# Shaping a minibinder against an SH3b domain-containing protein

The target was an SH3b domain-containing protein from Pseudomonadota, and the sequence used may represent a single domain of it. Its binding site consisted of an exposed strand edge and the strands and loops nearby.

Target sequence: MSMKGYLGAGMVAALCWTGGAWAAPAKPVPYWASLTQEEARMRVGPSLDYPSNWVYRRRDLPVKVVQVLGLWRKVEDPSGTQGWMHVRLLSDTPTAIVTADIAPMRDSPSEDGRALFRAQKGVVGRLSSCGKGWCAFDVGGQKGFVRASDIWGATR

Starting minibinder, 86 residues: DESGGFYVEISSDGETETYRLSMRGVTEESADRFERFLEALIRRFRDTHPEAVRRLEEGLRSFRRARRRGLDLENREFVITVPKRR

Co-folded model of the target and the binder:
């Protein structure tokens, strides 16, 4: 299946960047993910035998992975609801959801930037970079800089 | 008419009933209807289906949390399948 760890060379191997097709070690929890499918079932347990109470229909919705068990991930949604999802429902694509009532999207990463448009609470978009309290945020092709404090998701 | 955007779909396969609850267009009235429908299902099944009631109560708590935060009210659908009695 997958190979364990990088080259096994300890701290020196941390400098041995993978140029090949080796499997990376499992990420420590918690980490950010996003929904990659049009429909994602959140189950009460880590197998297909468990029922789901919630079905999500929001591609790119950010979730926080808080536990890993085999092919299953315990995730937390933006409202704090937790449950289990199969790893195939998740992507490493960094995304966020607007939690402020109104989030100005600016032409530069500062309070002095001109507001290009405004994103309402609940809007989901993709992140390309974050730094110094601002993130480059893409809402359906509409790009701008948003305060990290106005969103929830992969701001780091 | 589902009170301004509260929707329920009920289906049956002879062995079970499935309830699917969702919202489009969040208002105080539609959110109230969502909660009241879950509460009615809890009352209906309290004496006969304790596992279903536990899942319904969990769903209601989750919905109330999301309602307080103003998030995920339209992003997800609550689904529960309950076995029929023979």
């Amino acid at each position: 299946m997958s190979m364990k760890g990088y080259l096994g060379a300890g701290m020196v191997a941390a400098l041995c960047w993978t140029g090949g097709a080796w499997a990376a070690p499992a990420k420590p929890v918690p980490y950010w993910a996003s929904l990659t499918q049009e429909e994602a079932r959140m189950r009460v347990g880590p197998s297909l035998d468990y029922p789901s109470n919630w079905v999500y229909r929001r591609r790119d919705l950010p979730v926080k992975v808080v536990q890993v068990l085999g092919l299953w991930r315990k995730v937390e949604d933006p409202s704090g609801t937790q449950g289990w999802m199969h790893v195939r429902l998740l992507s490493d694509t960094p995304t966020a959801i607007v939690t402020a009532d109104i989030a100005p999207m600016r032409d530069s990463p500062s309070e002095d930037g001109r507001a290009l448009f405004r994103a309402q609470k609940g809007v989901v978009g993709r992140l390309s970079s974050c730094g110094k309290g601002w993130c480059a945020f893409d809402v359906g092709g509409q790009k701008g800089f948003v305060r990290a404090s106005d969103i929830w998701g992969a701001t780091r | 008419d589902e009170s301004g955007g509260f929707y329920v779909e009920i289906s049956s396969d002879g062995e079970t009933e499935t309830y699917r609850l969702s919202m489009r267009g969040v208002t105080e009235e539609s959110a109230d209807r969502f909660e009241r429908f879950l509460e009615a299902l809890i009352r209906r099944f309290r004496d006969t289906h304790p596992e279903a009631v536990r899942r319904l109560e969990e769903g209601l708590r989750s919905f109330r949390r999301a309602r307080r935060r103003g998030l995920d009210l339209e992003n997800r659908e609550f689904v529960i399948t309950v076995p029929k009695r023979r």

Binder strand 3 and the loop before it formed backbone hydrogen bonds with target N53, V55 and R57. Binder helix 2 and the following loop lay across target W54 and the stretch from P78 to T81.

All structures and outcomes here came from computer prediction, and none was measured at the bench. Each round applied swaps to the best design so far, called the template, and was judged against it.

## Round 1: V79P

With V79P in strand 3, the modelled interaction became much weaker. Binder V79 had rested against target V55 and paired its backbone with N53, but the variant could not be placed reliably. Proline lacks an amide hydrogen and restricts the backbone, so it probably disrupted the strand pairing.

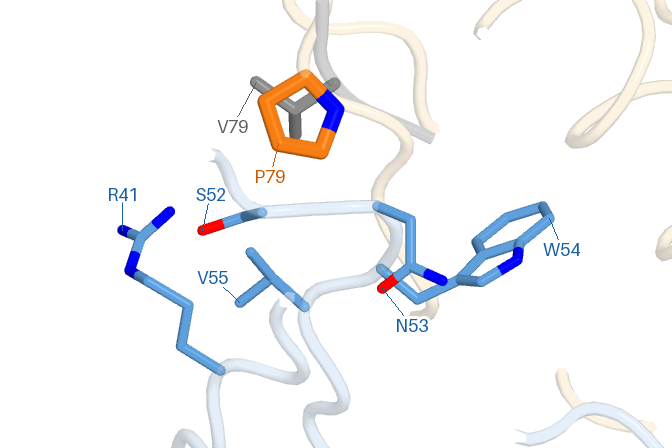
Binder V79P is shown with the old side chain in gray, the new one in orange, and target residues including N53, W54 and V55 in blue. The close-ups each come from a single predicted structure, whose polar contacts are dashed; some don't hold up in repeat predictions, and the text doesn't count them.

## Round 2: R55Q and R76F

Combining R55Q in helix 2 with R76F in strand 3 was expected to give a much weaker binder. Binder R55 had contacted target P51 and S52. Binder R76 had lain against target W54 and Y56, with hydrogen bonds to Y56 and T81 and a salt bridge to D77. No dependable complex emerged. Phenylalanine cannot supply those polar bonds, although either swap could have been responsible.

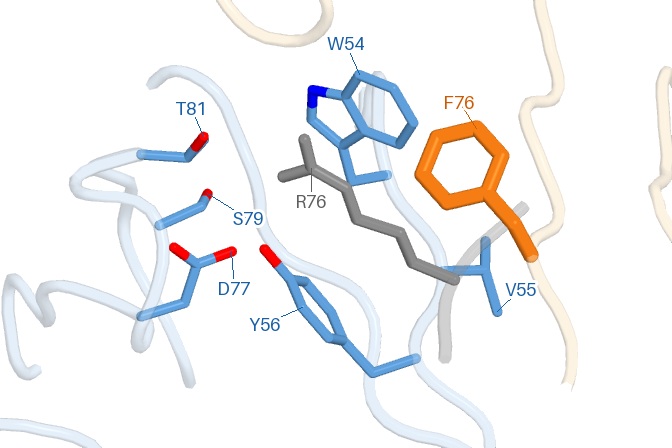
Binder R76F is overlaid on the template's pose near target W54, Y56, D77 and T81.

## Round 3: R69L

R69L in helix 2 made the modelled interaction stronger and entered the template. The arginine had touched target S79 and hydrogen-bonded to its backbone. Leucine kept the packing, while its own backbone bonded to target K121. Binder D72 also lost contacts with target P78 and S79, along with its proximity to the like-charged D77. The new bond and reduced repulsion may have outweighed the losses.

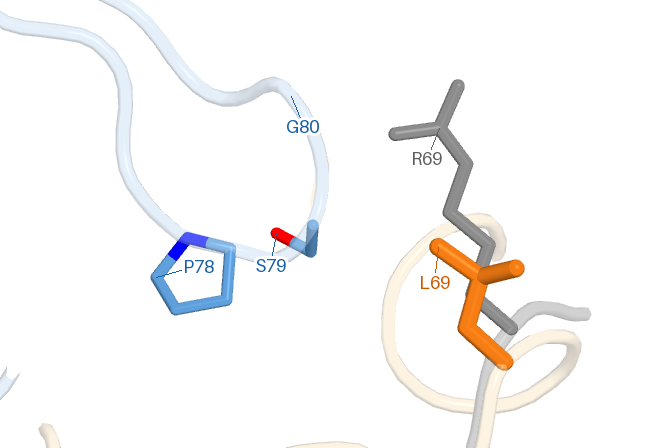
Binder R69L appears beside target P78, S79 and G80.

## Round 4: R55D and D72Y

The design carrying R55D and the loop swap D72Y was expected to be a much weaker binder. In the updated template, R55 had touched target P51 and N53 and hydrogen-bonded to S52 and N53. The shorter aspartate retained only the N53 packing. Binder D72 had formed a salt bridge with target R58, whereas tyrosine found no lasting partner. Either loss could have mattered.

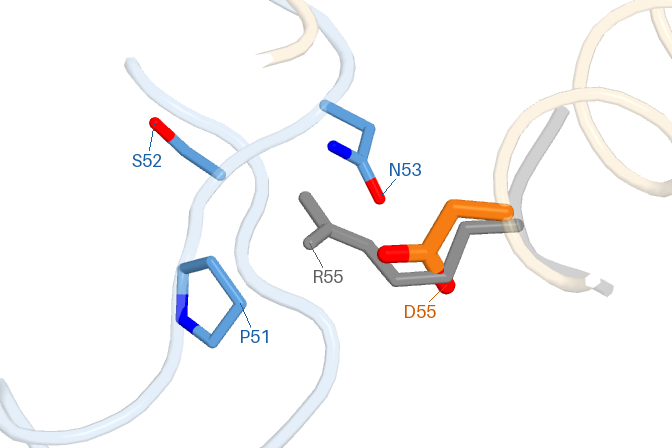
Binder R55D is shown near target P51, S52 and N53.

## Round 5: A66D and L69F

After A66D and L69F in helix 2, the modelled interaction grew far weaker. Binder A66 had grazed target S79, and L69 had contacted S79 and K121. The variant's placement was uncertain. Added charge or aromatic bulk may have fitted poorly against this target loop.

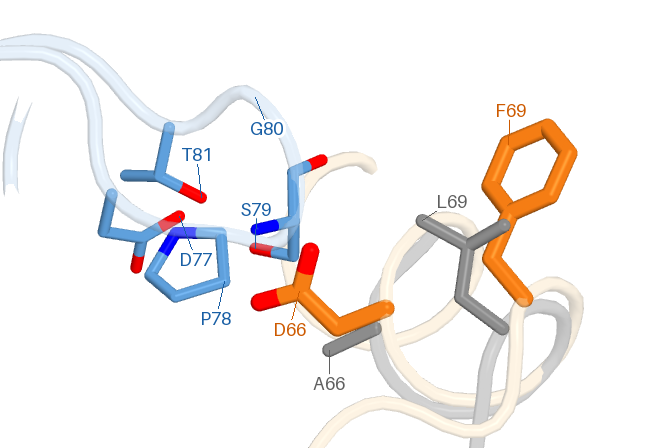
Binder A66D and L69F are overlaid on the template's pose beside target D77 through T81.

## Round 6: R65N and F78M

R65N in helix 2 and F78M in strand 3 left the modelled interaction about the same, and neither was kept. Binder R65 had packed against target S79 and G80 and bonded to the S79 backbone, while asparagine only brushed S79. Methionine preserved the phenylalanine's contact with target W54 but lost N53, which binder V79 now packed against. These positions appeared to have some latitude.

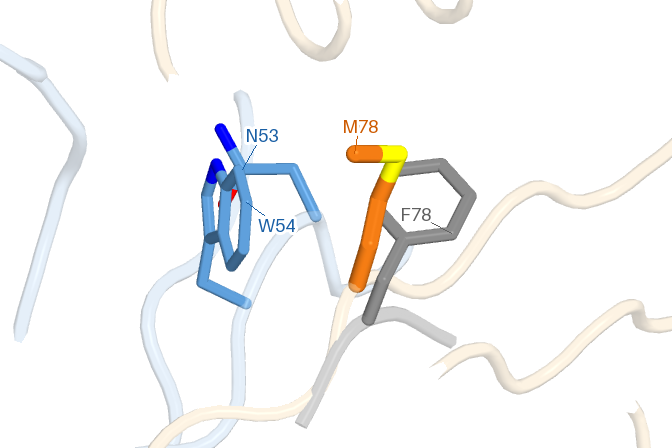
Binder F78M appears next to target N53 and W54.

## Round 7: S62D and N75H

S62D in helix 2, together with N75H in the loop, was expected to give a stronger binder, and both joined the template. Like serine, aspartate lay against target W54 and T81, but its hydrogen bond went to W54 instead of T81. A carboxylate is a good acceptor for tryptophan's ring NH.

Histidine kept the asparagine's backbone bond to target R57 and its packing against R58, but lost the hydrogen bond to R58. Binder R65 gained a bond to the target G80 backbone. Neither swap could be credited alone.

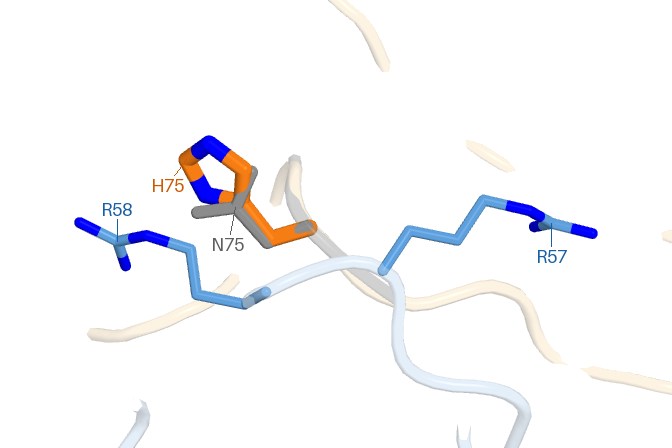
Binder N75H is shown with target R57 and R58.

## Round 8: F63L and L69I

With F63L and L69I in helix 2, predicted binding was essentially unchanged, so the template stood. Binder position 63 lost its contact with target W54. Isoleucine reproduced the contacts of L69 with target S79 and K121, suggesting that either aliphatic side chain could fit there.

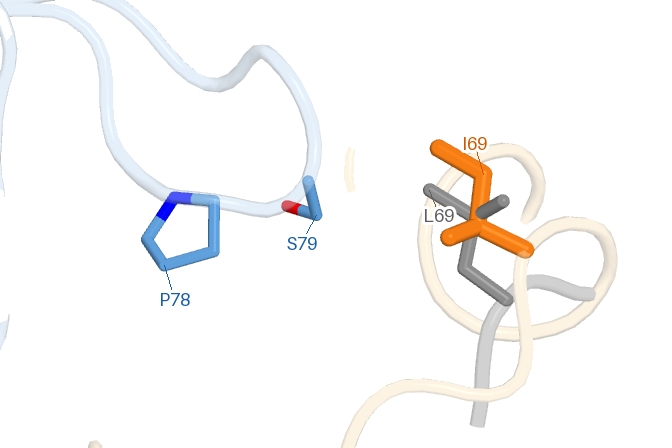
Binder L69I appears beside target P78 and S79.

## Round 9: E15D

The loop swap E15D made no appreciable difference to the modelled interaction and was not retained. Neither residue made steady contact with the target, and the charge was conserved.

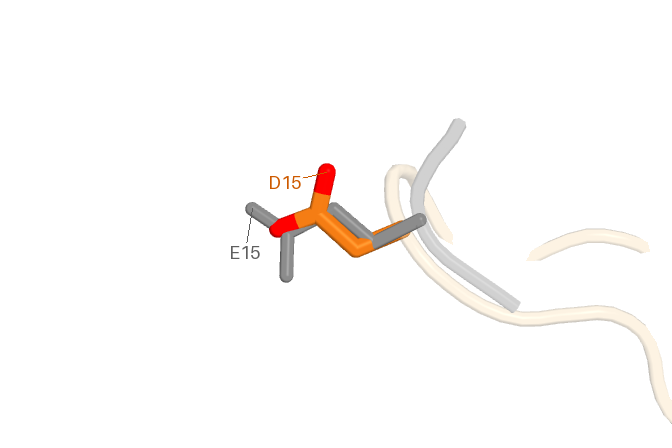
Binder E15D is shown with no target residue close enough to draw.

## Round 10: R76Y and E77Q

R76Y and E77Q in strand 3 made the modelled interaction much weaker. Binder R76 had formed a salt bridge with target D77, and binder E77 another with target R57. The variant had no trustworthy docked position. Both replacements were neutral, so the loss of complementary charges was a plausible cause.

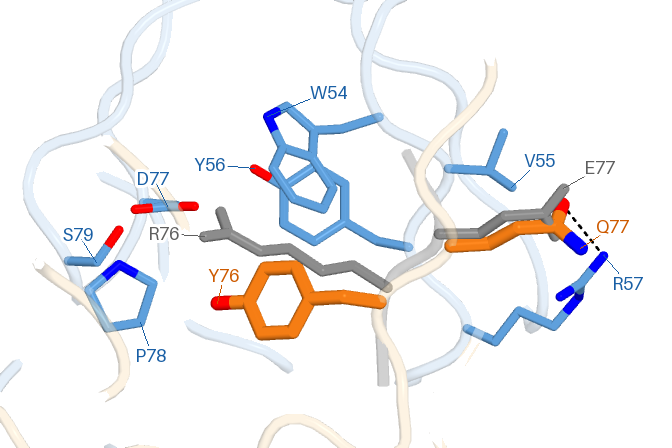
Binder R76Y and E77Q are shown near target W54, Y56, R57 and D77.

## Round 11: D62N and R65L

Pairing D62N with R65L was expected to yield a much weaker binder. Binder position 62 left target W54 and T81 and touched S79 and G80 instead. Leucine rested against S79 but could not replace the arginine's hydrogen bonds to the S79 and G80 backbone. Since R65 had been replaced without evident cost in round 6, the lost W54 bond was a reasonable suspect, though not an isolated cause.

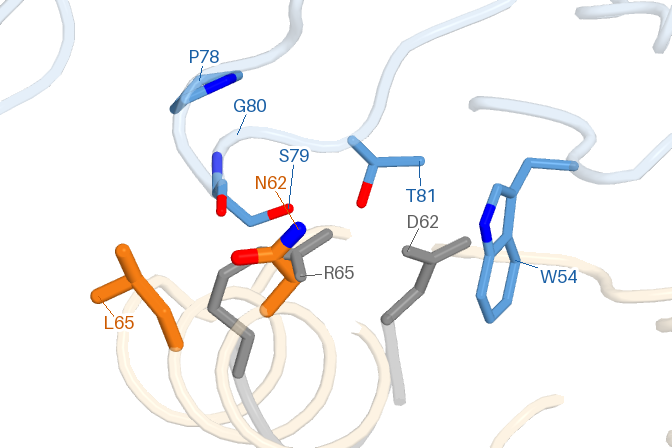
Binder D62N and R65L appear with target W54 and P78 through T81.

## Round 12: R55H and H75E

After R55H and H75E, the modelled interaction became stronger, and the pair was carried forward. Binder R55 had by then only skimmed target V44 and P51, whereas histidine packed against V44. Glutamate preserved the backbone bond to target R57 and the packing against R58, and added a salt bridge to R58. Binder D72 also regained contacts with target P78 and S79. The new charge pair probably helped, but its share was not separated from that of H55.

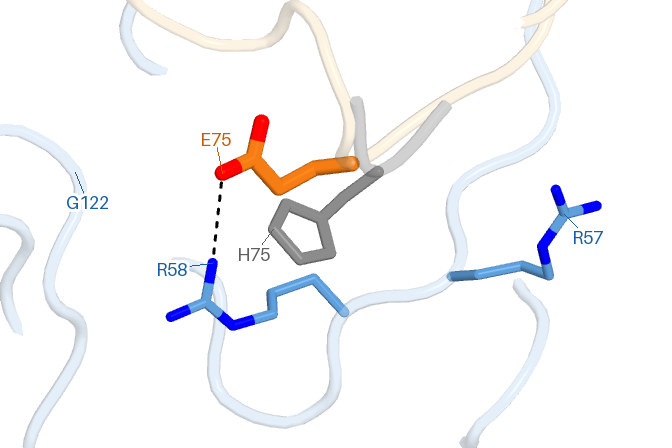
Binder H75E is shown near target R57, R58 and G122.

## Round 13: D62P and A66V

The variant with D62P and A66V was expected to be a far weaker binder. Its position on the target was unresolved. Proline could not reproduce the bond from binder D62 to target W54 and may have distorted helix 2. Valine also added bulk where alanine had just reached target S79.

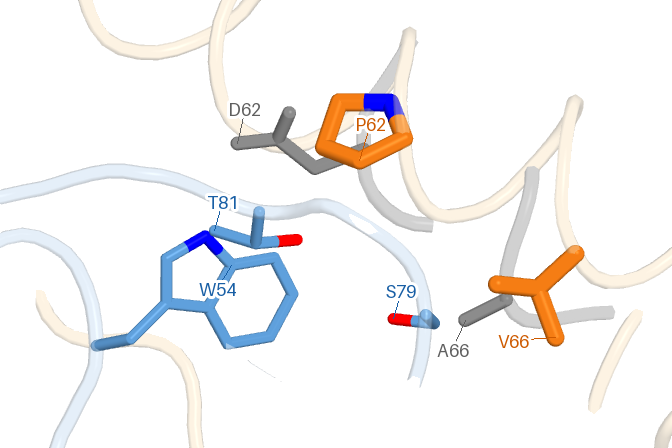
Binder D62P and A66V are overlaid on the template's pose near target W54, S79 and T81.

## Round 14: F63R

F63R alone made the modelled interaction much weaker. The phenylalanine had only lightly touched target W54, and arginine made no persistent contact, so direct contacts explained little. Binder D72 did lose its packing against target P78 and its bond to the S79 backbone. Because leucine had been tolerated in round 8, a charge here may have disturbed the binder's own packing.

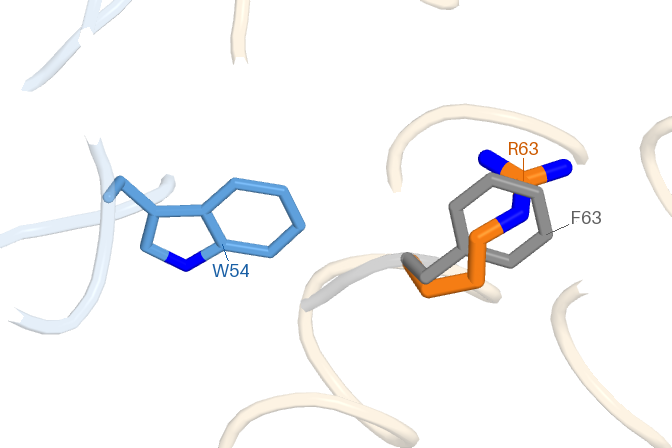
Binder F63R appears beside target W54.

## Round 15: D62S and L71A

With D62S and the loop swap L71A, the modelled interaction grew much weaker. Serine still touched target W54 but lost the hydrogen bond to it and the contact with T81. Binder L71 had nestled against target P78 and K121, whereas alanine held neither. The bond from binder L69 to K121 also disappeared. Serine had served in earlier templates, which pointed toward the shortened leucine as a contributor without proving it.

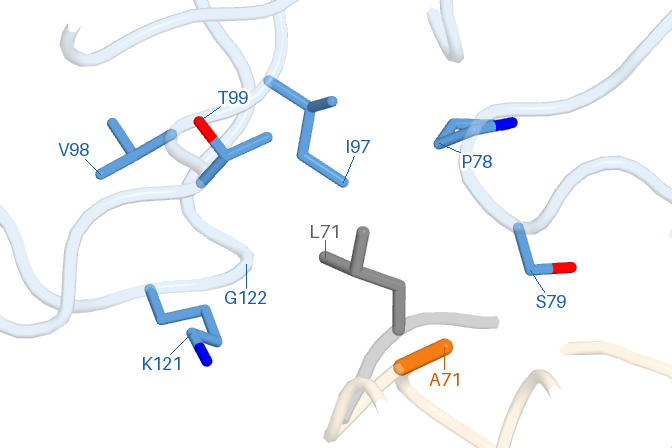
Binder L71A is shown among target residues including P78, S79, I97 and K121.

## Round 16: H55E and L69F

H55E combined with L69F was expected to produce a much weaker binder. Binder H55 had contacted target V44, and L69 had contacted S79 and K121, but the variant yielded no reliable arrangement. Both an acid at 55 and phenylalanine at 69 had accompanied earlier setbacks, though neither was tested alone.

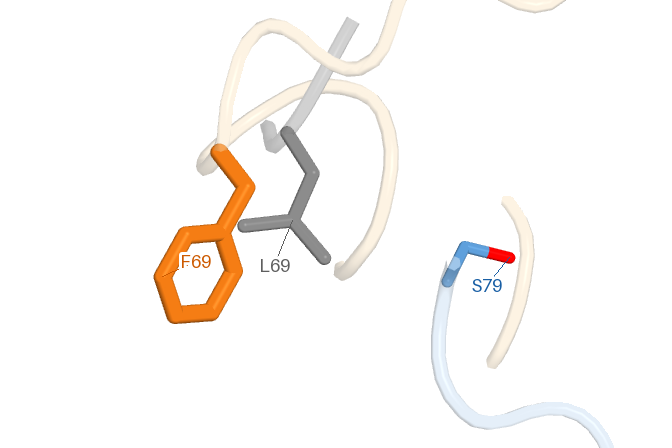
Binder L69F is overlaid on the template's pose beside target S79.

## The resulting design

The best design was the template from round 12, carrying R55H, S62D, R69L and N75E relative to the start. It was expected to be a much stronger binder than the starting design, and its interface was predicted with confidence.

Final sequence: DESGGFYVEISSDGETETYRLSMRGVTEESADRFERFLEALIRRFRDTHPEAVRHLEEGLRDFRRARRLGLDLEEREFVITVPKRR

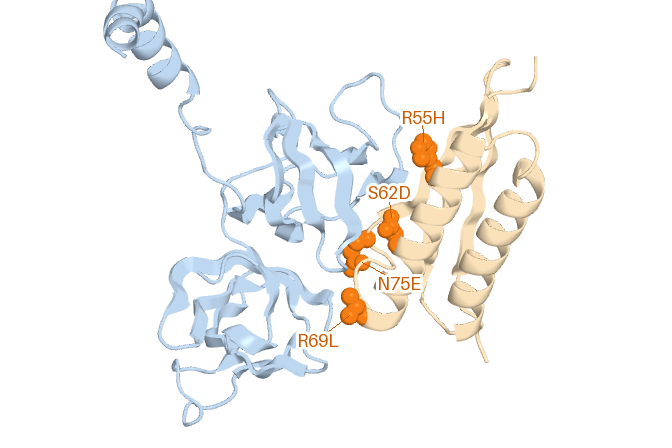
The final complex is shown with the target in pale blue, the binder in pale orange, and side chains that differ from the start as orange spheres.

## What the target wanted from a binder

The predictions favored backbone pairing from binder positions 75, 77 and 79 to target R57, V55 and N53, supported by complementary charges. Binder E75 and E77 met target R58 and R57, while binder R76 met target D77 and lay against W54 and Y56. Valine suited position 79, and phenylalanine or methionine suited 78.

Along helix 2 and its loop, the predictions favored aspartate at 62 to bond with target W54, leucine or isoleucine at 69 beside S79, and leucine at 71 against P78 and K121. Position 63 did best with a hydrophobic side chain, and the best design had histidine at 55, arginine at 65 and alanine at 66.

The clearest choices to avoid were proline at 79 and arginine at 63, each tested alone. Paired swaps argued less directly against neutralizing 76 and 77, shortening 71, enlarging 66, or placing an acid at 55, proline or asparagine at 62, or phenylalanine at 69.